Exploring an antibody interface with a helix-turn-helix protein

The target was a helix-turn-helix DNA binding protein. Its site combined short helices with their connecting loops, presenting acidic and basic side chains close together beside a patch of small residues.

Target sequence: MRTPPHVSVKTLRTALKLTLDDVADRIEENTGDRPTRGALSAVESGLRGASVELLAAMEMAFEIEPGSITTTYQPRSTPHASGEEVPA

The binder was an antibody Fv, with a heavy chain (HC) and a light chain (LC).

Starting sequences: VH: QVQLVQSGAEVRKPGASVTVSCKTSGYTFTDHDIVWVRQAPGQGLEWMGVIQTENGKSYFAQKFKGRVTLTRDTSTSTVFMELSSLRSDDTAIYYCARNLYDYRRKLETSSLDFWGQGTLVTVSS VL: DIVMTQSPLSLPVTPGEAASISCRSSQSGKPVDLGGLVDWYLQKPGQSPQLLIYLASTRFTGVPHRFSGSGSGTEFTLKISRVEAEDVGVYYCMQTLFTPTFGQGTKVEIK

Here is the predicted structure of the unmutated complex.
Amino acid sequence: MRTPPHVSVKTLRTALKLTLDDVADRIEENTGDRPTRGALSAVESGLRGASVELLAAMEMAFEIEPGSITTTYQPRSTPHASGEEVPA
Amino acid sequence: QVQLVQSGAEVRKPGASVTVSCKTSGYTFTDHDIVWVRQAPGQGLEWMGVIQTENGKSYFAQKFKGRVTLTRDTSTSTVFMELSSLRSDDTAIYYCARNLYDYRRKLETSSLDFWGQGTLVTVSS
Amino acid sequence: DIVMTQSPLSLPVTPGEAASISCRSSQSGKPVDLGGLVDWYLQKPGQSPQLLIYLASTRFTGVPHRFSGSGSGTEFTLKISRVEAEDVGVYYCMQTLFTPTFGQGTKVEIK
Repeated sequence: MRTPPHVSVKTLRTALKLTLDDVADRIEENTGDRPTRGALSAVESGLRGASVELLAAMEMAFEIEPGSITTTYQPRSTPHASGEEVPA
Repeated sequence: QVQLVQSGAEVRKPGASVTVSCKTSGYTFTDHDIVWVRQAPGQGLEWMGVIQTENGKSYFAQKFKGRVTLTRDTSTSTVFMELSSLRSDDTAIYYCARNLYDYRRKLETSSLDFWGQGTLVTVSS
Repeated sequence: DIVMTQSPLSLPVTPGEAASISCRSSQSGKPVDLGGLVDWYLQKPGQSPQLLIYLASTRFTGVPHRFSGSGSGTEFTLKISRVEAEDVGVYYCMQTLFTPTFGQGTKVEIK
């Protein structure tokens, strides 16, 4: 099995000439909530996981296809009222 | 050594404005953002806003939008916080603090590693 | 805004005993996943706050190892393995995912 070539979120962001603030500005514009620069920096460095919601917001800010950002961990989402199980 | 030294205590009447300064030393001023946090007597900490010292942009907690202005002077390594339309419930100690940079991880954080000594602002009739 | 709810709000301790403080996050009444973006601060009497733990579990430089942080998601814990007299004060958690907000504080005092 071969792993496709891929690039880090930080590399993508810098290639697009976007600062962390630019990304935060776009996320706020698109969602109404502004993430901190520290939150974005932690996610792109892999120190902390991002929620499904935050990853989707970053994809929108980068103007890339939904689901384009992949992780080696399972992103969490807000627990569903139906008791949907969230994998670890 | 990193220091944040704030201006002295202030007394104001309701409806006035106040400006508190925060002079930094011991590091490159534009490498860290400055955050303002306040604490009313006997109460907890309340995050107010942040100024990005490199470019002068500011962001605020919703409660303070429209009443707080943050500016900086890079030549003196100083940040200024102006709170307008003062009310008696604005009586508090106002702190400046800088964000932590984690050098081992090369990571910006919004964590507050060094704090000023605080400035008491009293708003009374 | 994200609300950080601390428990307990008052914690009298005997020196040498362990202490544990928790912090839970919610937004609009629902739990919110912070992804580990939580700090812990101590404000000793008459002093400015000081950073203890950031990123849920990373001790800030110079912080004694008796302080440890844990948690991910919506609940976070600060533990002090053996409380010393110098540890008295008010402890605050703060989330840094969105516009930062502090918990209400937990007053730790010697009984």

Residues are numbered sequentially along each chain, with no antibody numbering scheme. All structures and outcomes here came from computational prediction, and none was confirmed by experiment. Each mutant was built on the current lead, initially the starting design, and compared with it.

The first mutant combined HC Asp33Arg, HC Glu108Gly and LC Leu55Asn. Both HC acids had formed salt bridges with target Arg37, while LC Leu55 lay against target Leu47 and made a backbone hydrogen bond to target Arg48. Predicted binding was far weaker, and the antibody could not be placed reliably. Removing two acids and adding a positive charge near Arg37 was a plausible cause, though the substitutions were not tested separately.

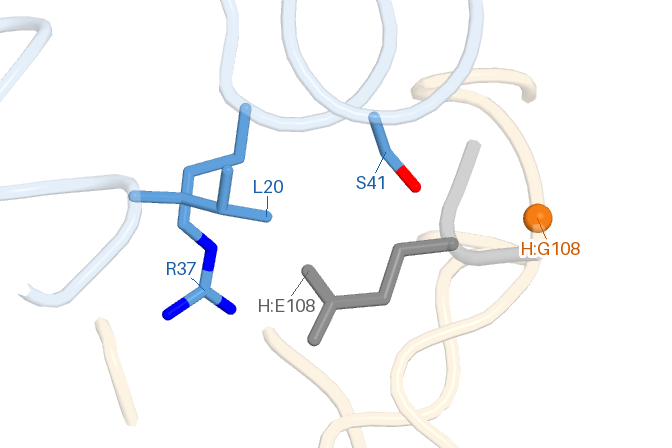
HC Glu108Gly overlaid on the earlier pose, with the old residue in gray, the new in orange, and target Leu20, Arg37 and Ser41 in blue. In every panel, a dashed line is a polar contact in that particular model; the discussion ignores those that don't recur across predictions.

HC Gln52Phe replaced a glutamine that hydrogen-bonded to target Asp21 and rested against target Arg37. The modelled interface was about as good as before, and the substitution was not kept. The ring touched both residues in a shifted pose, so its packing may have offset the lost hydrogen bond.

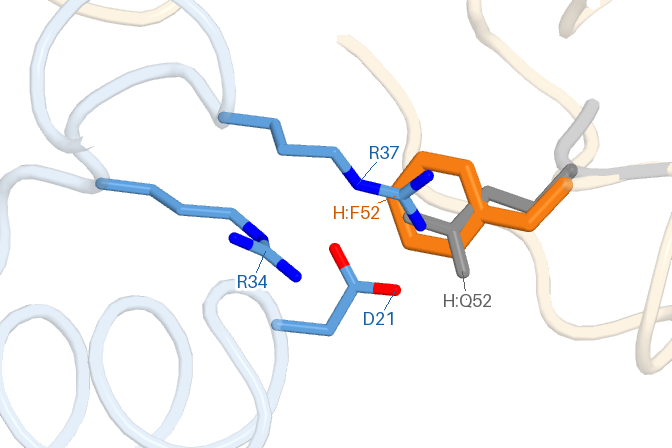
HC Gln52Phe beside target Asp21, Arg34 and Arg37.

In CDR-H3, HC Ser110Tyr changed a serine that sat against target Thr36 and hydrogen-bonded to it. This was predicted to impair binding. No dependable arrangement of the complex emerged, suggesting that the space beside Thr36 was too tight for an aromatic ring.

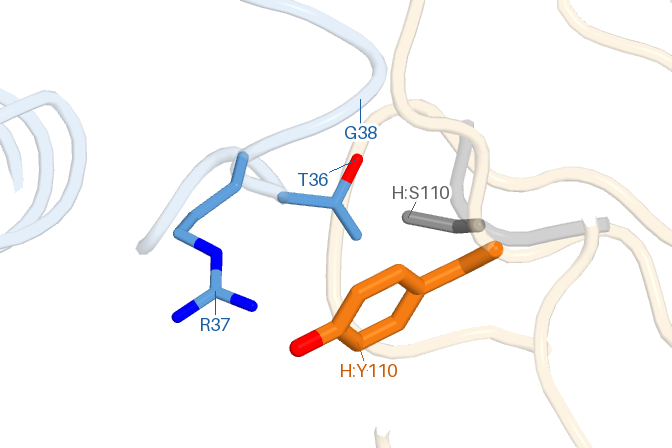
HC Ser110Tyr with target Thr36, Arg37 and Gly38.

LC Ser57Gly removed a CDR-L2 side chain that only grazed target Arg48. Predicted binding was essentially unchanged, and the starting design remained the current lead. Glycine made equally marginal contact, so the position probably contributed little.

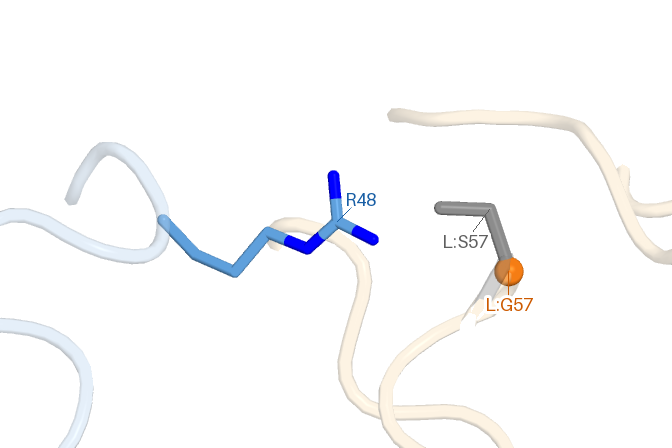
LC Ser57Gly near target Arg48.

HC Asp33Tyr exchanged the CDR-H1 acid paired with target Arg37 for an aromatic residue. The modelled interface improved, and this mutant became the current lead. Tyrosine lay against Arg37, and other contacts rearranged: HC Tyr59 reached target Asp21, HC Ser110 hydrogen-bonded to the backbone of target Gly38, and LC Asp33 formed a salt bridge with target Arg76. HC Gln52 lost its hydrogen bond and its Arg37 contact, and HC Leu107 left target Ala42. Aromatic rings pair well with arginine, but the gain may have come as much from the wider adjustment.

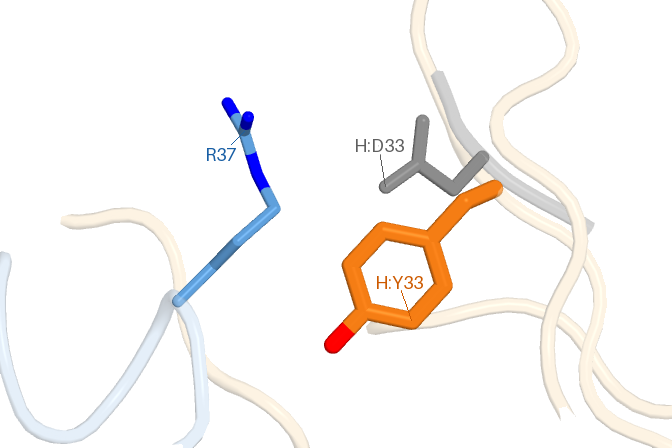
HC Asp33Tyr next to target Arg37.

LC Leu97Ile altered a CDR-L3 residue whose backbone hydrogen-bonded to that of target Thr36. Predicted binding was weaker. The bond survived, while HC Tyr59 lost contact with target Asp21. Isoleucine branches closer to the backbone and may have fitted the loop less well, but the local contacts did not explain the result.

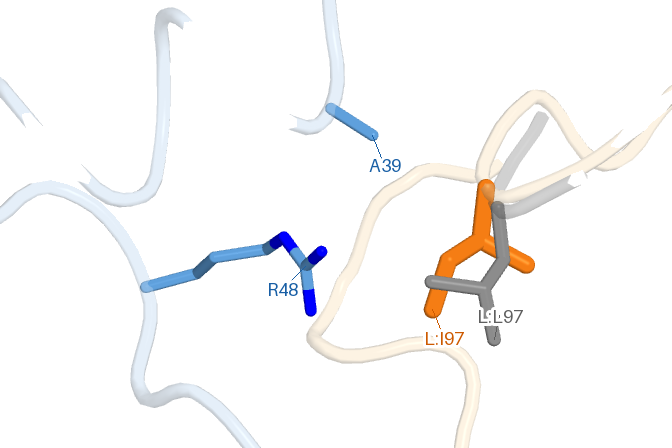
LC Leu97Ile with target Ala39 and Arg48.

HC Tyr59Trp, HC Ser110His and LC Leu55Trp came together. The tyrosine had touched target Asp21 and Arg34, the serine had hydrogen-bonded to target Thr36 and Gly38, and the leucine had met target Leu47. The modelled interface deteriorated. HC Trp59 kept only Arg34, HC His110 made neither hydrogen bond, and HC Tyr33 parted from target Arg37. LC Trp55 held Leu47 and added a backbone hydrogen bond to target Arg48. The losses probably outweighed such gains, though no single substitution could be blamed.

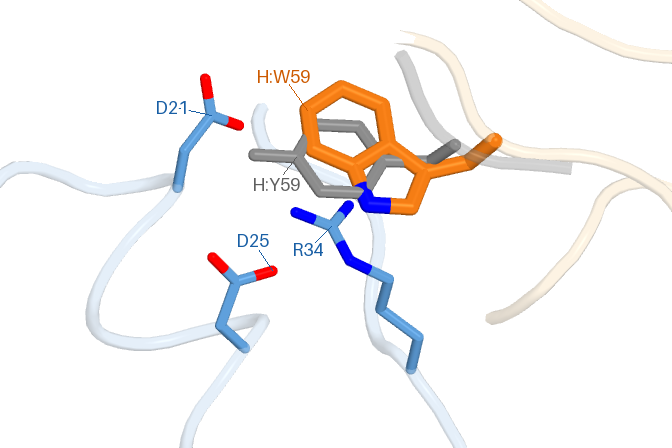
HC Tyr59Trp beside target Asp21, Asp25 and Arg34.

LC Pro31Asp replaced a CDR-L1 proline resting on Val86 in the target's tail. The change was predicted to impair binding. Aspartate merely brushed target Pro79, although LC Lys30 gained contact with target His80. Losing a nonpolar contact and proline's restraint on the loop may both have mattered.

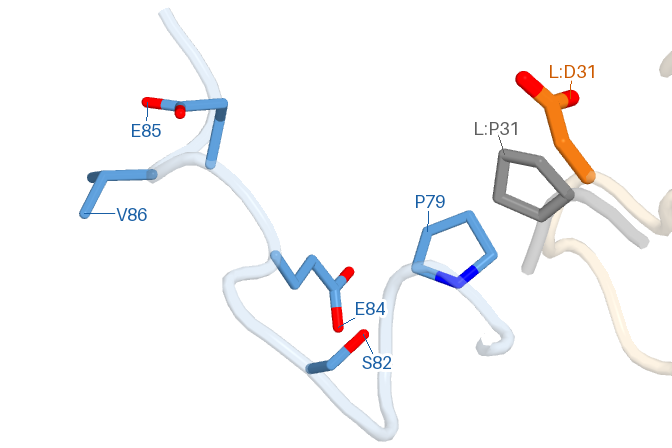
LC Pro31Asp with target Pro79, Glu84, Glu85 and Val86.

The next mutant joined the reversion HC Tyr33Asp with HC Gln52Arg and HC Ser110Asp. In the current lead, the tyrosine touched target Arg37, the glutamine touched target Asp21, and the serine bonded to target Thr36 and Gly38. Predicted binding was stronger, and all three substitutions were carried forward.

HC Asp33 regained its salt bridge with Arg37, and HC Arg52 formed one with Asp21, despite lying near the like charges of target Arg34 and Arg37. HC Asp110 preserved the serine's hydrogen bonds. Aspartate often suits the start of a helix, where backbone amides lack partners, and Gly38 lay in such a place. Better charge matching was a likely explanation, but the credit belonged to the set.

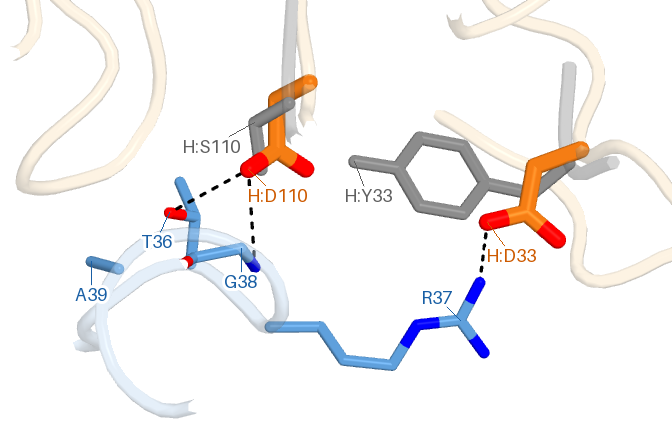
HC Ser110Asp and HC Tyr33Asp with target Thr36, Arg37, Gly38 and Ala39.

HC Asp110Gly was combined with LC Gln27Met and LC Leu97Ala. The original residues had hydrogen-bonded to the target, the aspartate at Thr36 and Gly38, the glutamine at Asp33, and the leucine through its backbone at Thr36. The modelled interface deteriorated. Glycine made no lasting contact, methionine touched target Asp33 without a hydrogen bond, and LC Pro100 came away from Thr36. Alanine retained the backbone bond. The loss of polar contacts on both chains offered a reasonable explanation.

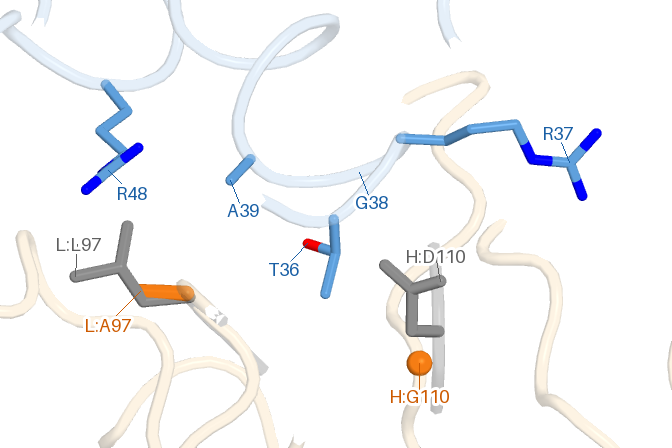
LC Leu97Ala and HC Asp110Gly near target Thr36, Gly38, Ala39 and Arg48.

HC Arg52Trp, HC Asp110Thr and LC Pro100Ser changed the salt-bridge partner of target Asp21 and two residues lying against target Thr36. Predicted binding was much weaker. With no trustworthy pose, new contacts could not be assigned. Disturbing the charge pair and the surroundings of Thr36 at once may have removed too much support.

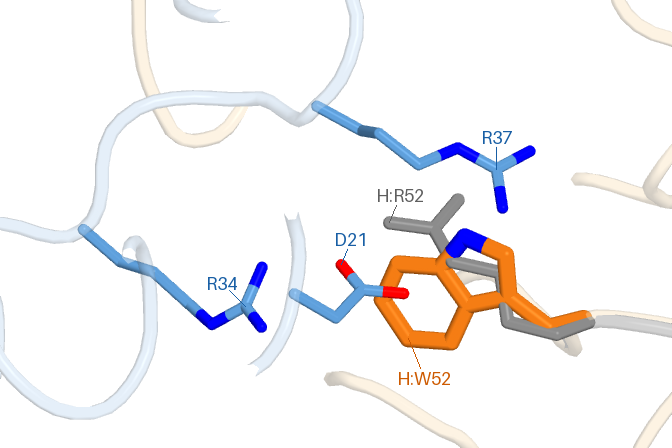
HC Arg52Trp overlaid on the earlier pose, with target Asp21, Arg34 and Arg37.

LC Phe98Asp replaced a ring that stretched across target Asp33, Arg34 and Pro35. The modelled interface deteriorated sharply. The new aspartate lost that packing and sat close to the negative charge of target Asp33, so it probably traded a broad contact for repulsion.

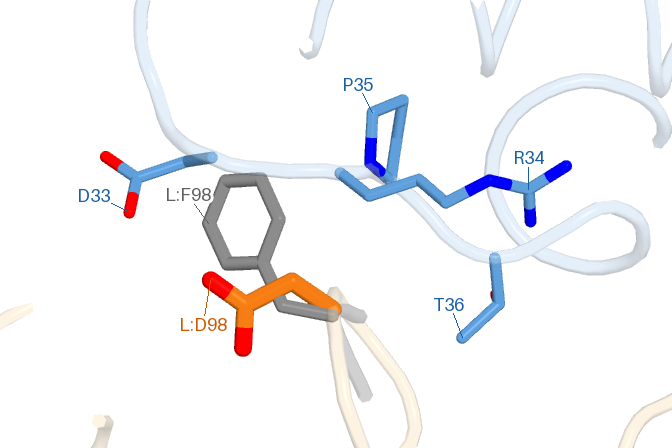
LC Phe98Asp along target Asp33, Arg34, Pro35 and Thr36.

HC Glu108Tyr changed the CDR-H3 glutamate that formed a salt bridge with target Arg37. Predicted binding held about level, and the current lead kept its glutamate. Tyrosine hydrogen-bonded to Arg37, lay against it and target Gly38, and made a backbone hydrogen bond to target Ser41. These contacts apparently compensated for the missing charge pair.

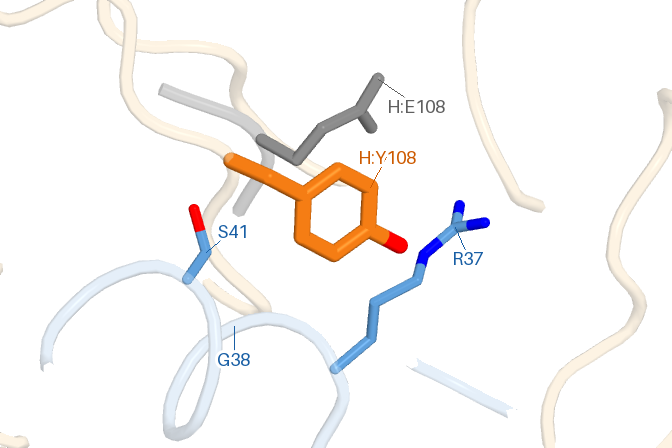
HC Glu108Tyr with target Arg37, Gly38 and Ser41.

HC Asn99Val altered a residue in only glancing contact with target Arg37. There was no appreciable change in predicted binding, and the substitution was left behind. Valine had no consistent target partner, while HC Glu108 gained a backbone hydrogen bond to target Ser41. The asparagine's contact seemed dispensable.

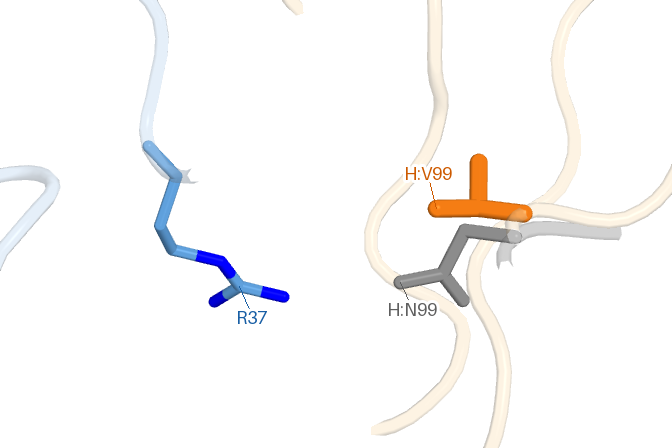
HC Asn99Val near target Arg37.

LC Thr96Val swapped a hydroxyl for a methyl group in a residue that made a backbone hydrogen bond to target Thr36. It was predicted to improve binding, and the mutant became the current lead. That bond persisted, and the contact changes appeared in CDR-H3. HC Tyr101 settled against target Arg37, Gly38 and Ser41, while HC Arg105 left target Leu47 and HC Leu107 left target Ser41 and Ala42. Valine may have acted indirectly, by favoring another arrangement of the neighboring loop.

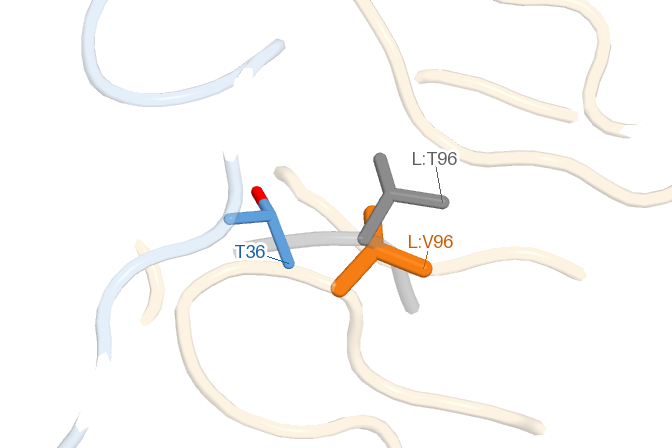
LC Thr96Val beside target Thr36.

LC Val96Phe then enlarged the same residue, still bonded through the backbone to target Thr36. Predicted binding weakened, so valine stayed. Phenylalanine kept the bond and reached target Gly38, but the pose shifted. HC Tyr101 lost its new contacts as HC Leu107 returned to target Ser41 and Ala42 and HC Glu108 paired with target Arg37. The ring's bulk probably disrupted the arrangement that valine had allowed.

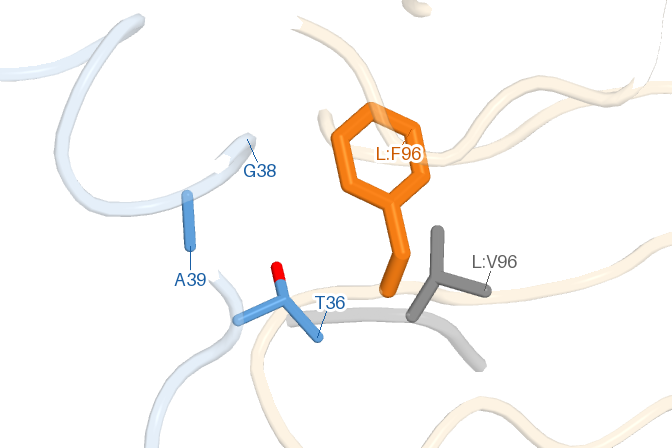
LC Val96Phe with target Thr36, Gly38 and Ala39.

HC Tyr59Arg replaced the CDR-H2 ring lying against target Asp21 and Arg34. The modelled interface deteriorated greatly. Arginine formed a salt bridge with target Asp25, but also brought its positive charge against Arg34. HC Lys65 lost its salt bridge with target Glu28, and LC Pro100 lost touch with target Thr36. Repulsion and these wider losses likely cost more than the new pair supplied.

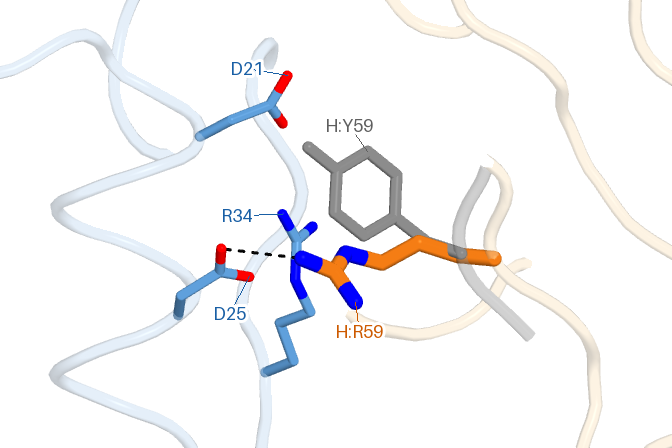
HC Tyr59Arg beside target Asp21, Asp25 and Arg34.

Another mutant combined HC Asp33Gly, HC Tyr59Arg and LC Leu37Arg. The aspartate had paired with target Arg37, the tyrosine had touched target Asp21 and Arg34, and the leucine had rested on target Ala39 and Arg48. Together they were predicted to impair binding severely, leaving no reliable pose. HC Tyr59Arg had already been damaging alone, and the other two may have added to the problem by making the binder more positive near target arginines.

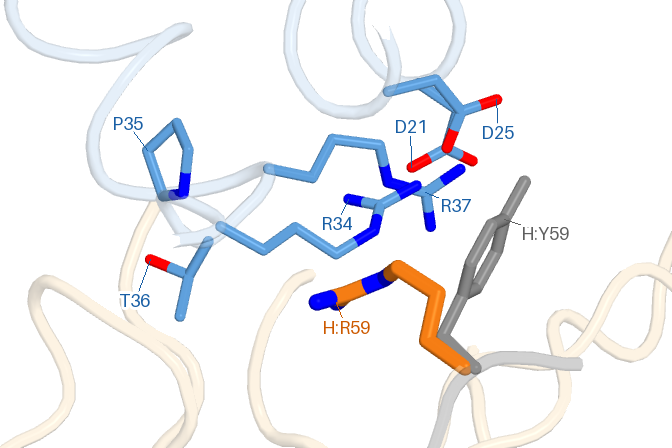
HC Tyr59Arg overlaid on the earlier pose, with target Asp21, Asp25, Arg34 and Arg37.

The best design overall carried HC Gln52Arg, HC Ser110Asp and LC Thr96Val, with HC Asp33 back as it began. Its complex was modelled with confidence, and its predicted binding was far stronger than that of the starting design.

Final sequences: VH: QVQLVQSGAEVRKPGASVTVSCKTSGYTFTDHDIVWVRQAPGQGLEWMGVIRTENGKSYFAQKFKGRVTLTRDTSTSTVFMELSSLRSDDTAIYYCARNLYDYRRKLETDSLDFWGQGTLVTVSS VL: DIVMTQSPLSLPVTPGEAASISCRSSQSGKPVDLGGLVDWYLQKPGQSPQLLIYLASTRFTGVPHRFSGSGSGTEFTLKISRVEAEDVGVYYCMQVLFTPTFGQGTKVEIK

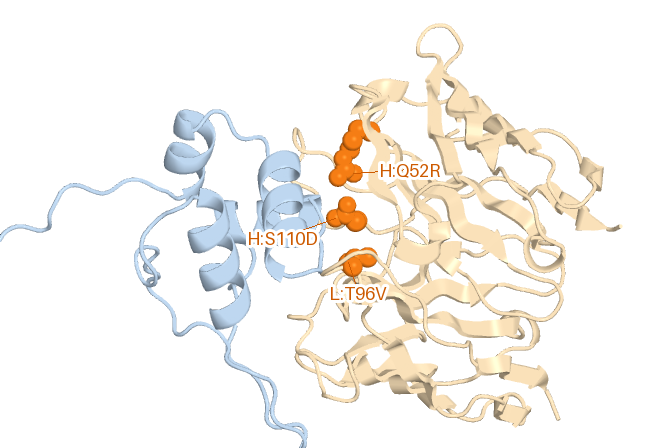
The final complex, with the target in pale blue, the binder in pale orange, and side chains that differ from the start as orange spheres.

The predictions favored a binder centered on the target stretch from Asp33 to Gly38. CDR-L3 followed that stretch with backbone hydrogen bonds from LC Val96, Leu97 and Thr99, a broad aromatic contact from LC Phe98, and packing from LC Pro100. Compact, nonpolar valine did best among the residues tried at LC 96, and leucine did better than isoleucine at LC 97. HC 110 suited a small residue, serine or aspartate, able to hydrogen-bond to target Thr36 and Gly38.

Around that center, the favored design paired HC Arg52 with target Asp21 and kept a neutral ring, HC Tyr59, against target Arg34. Target Arg37 accepted acidic or aromatic partners, ending up with HC Asp33, Glu54 and Tyr101. Salt bridges from HC Lys65 to target Glu28 and from LC Asp33 to target Arg76 extended the interface. The predictions argued against bulky rings at HC 110 or LC 96, an acid at LC 98 or LC 31, arginine at HC 59, and combinations that stripped several polar contacts at once.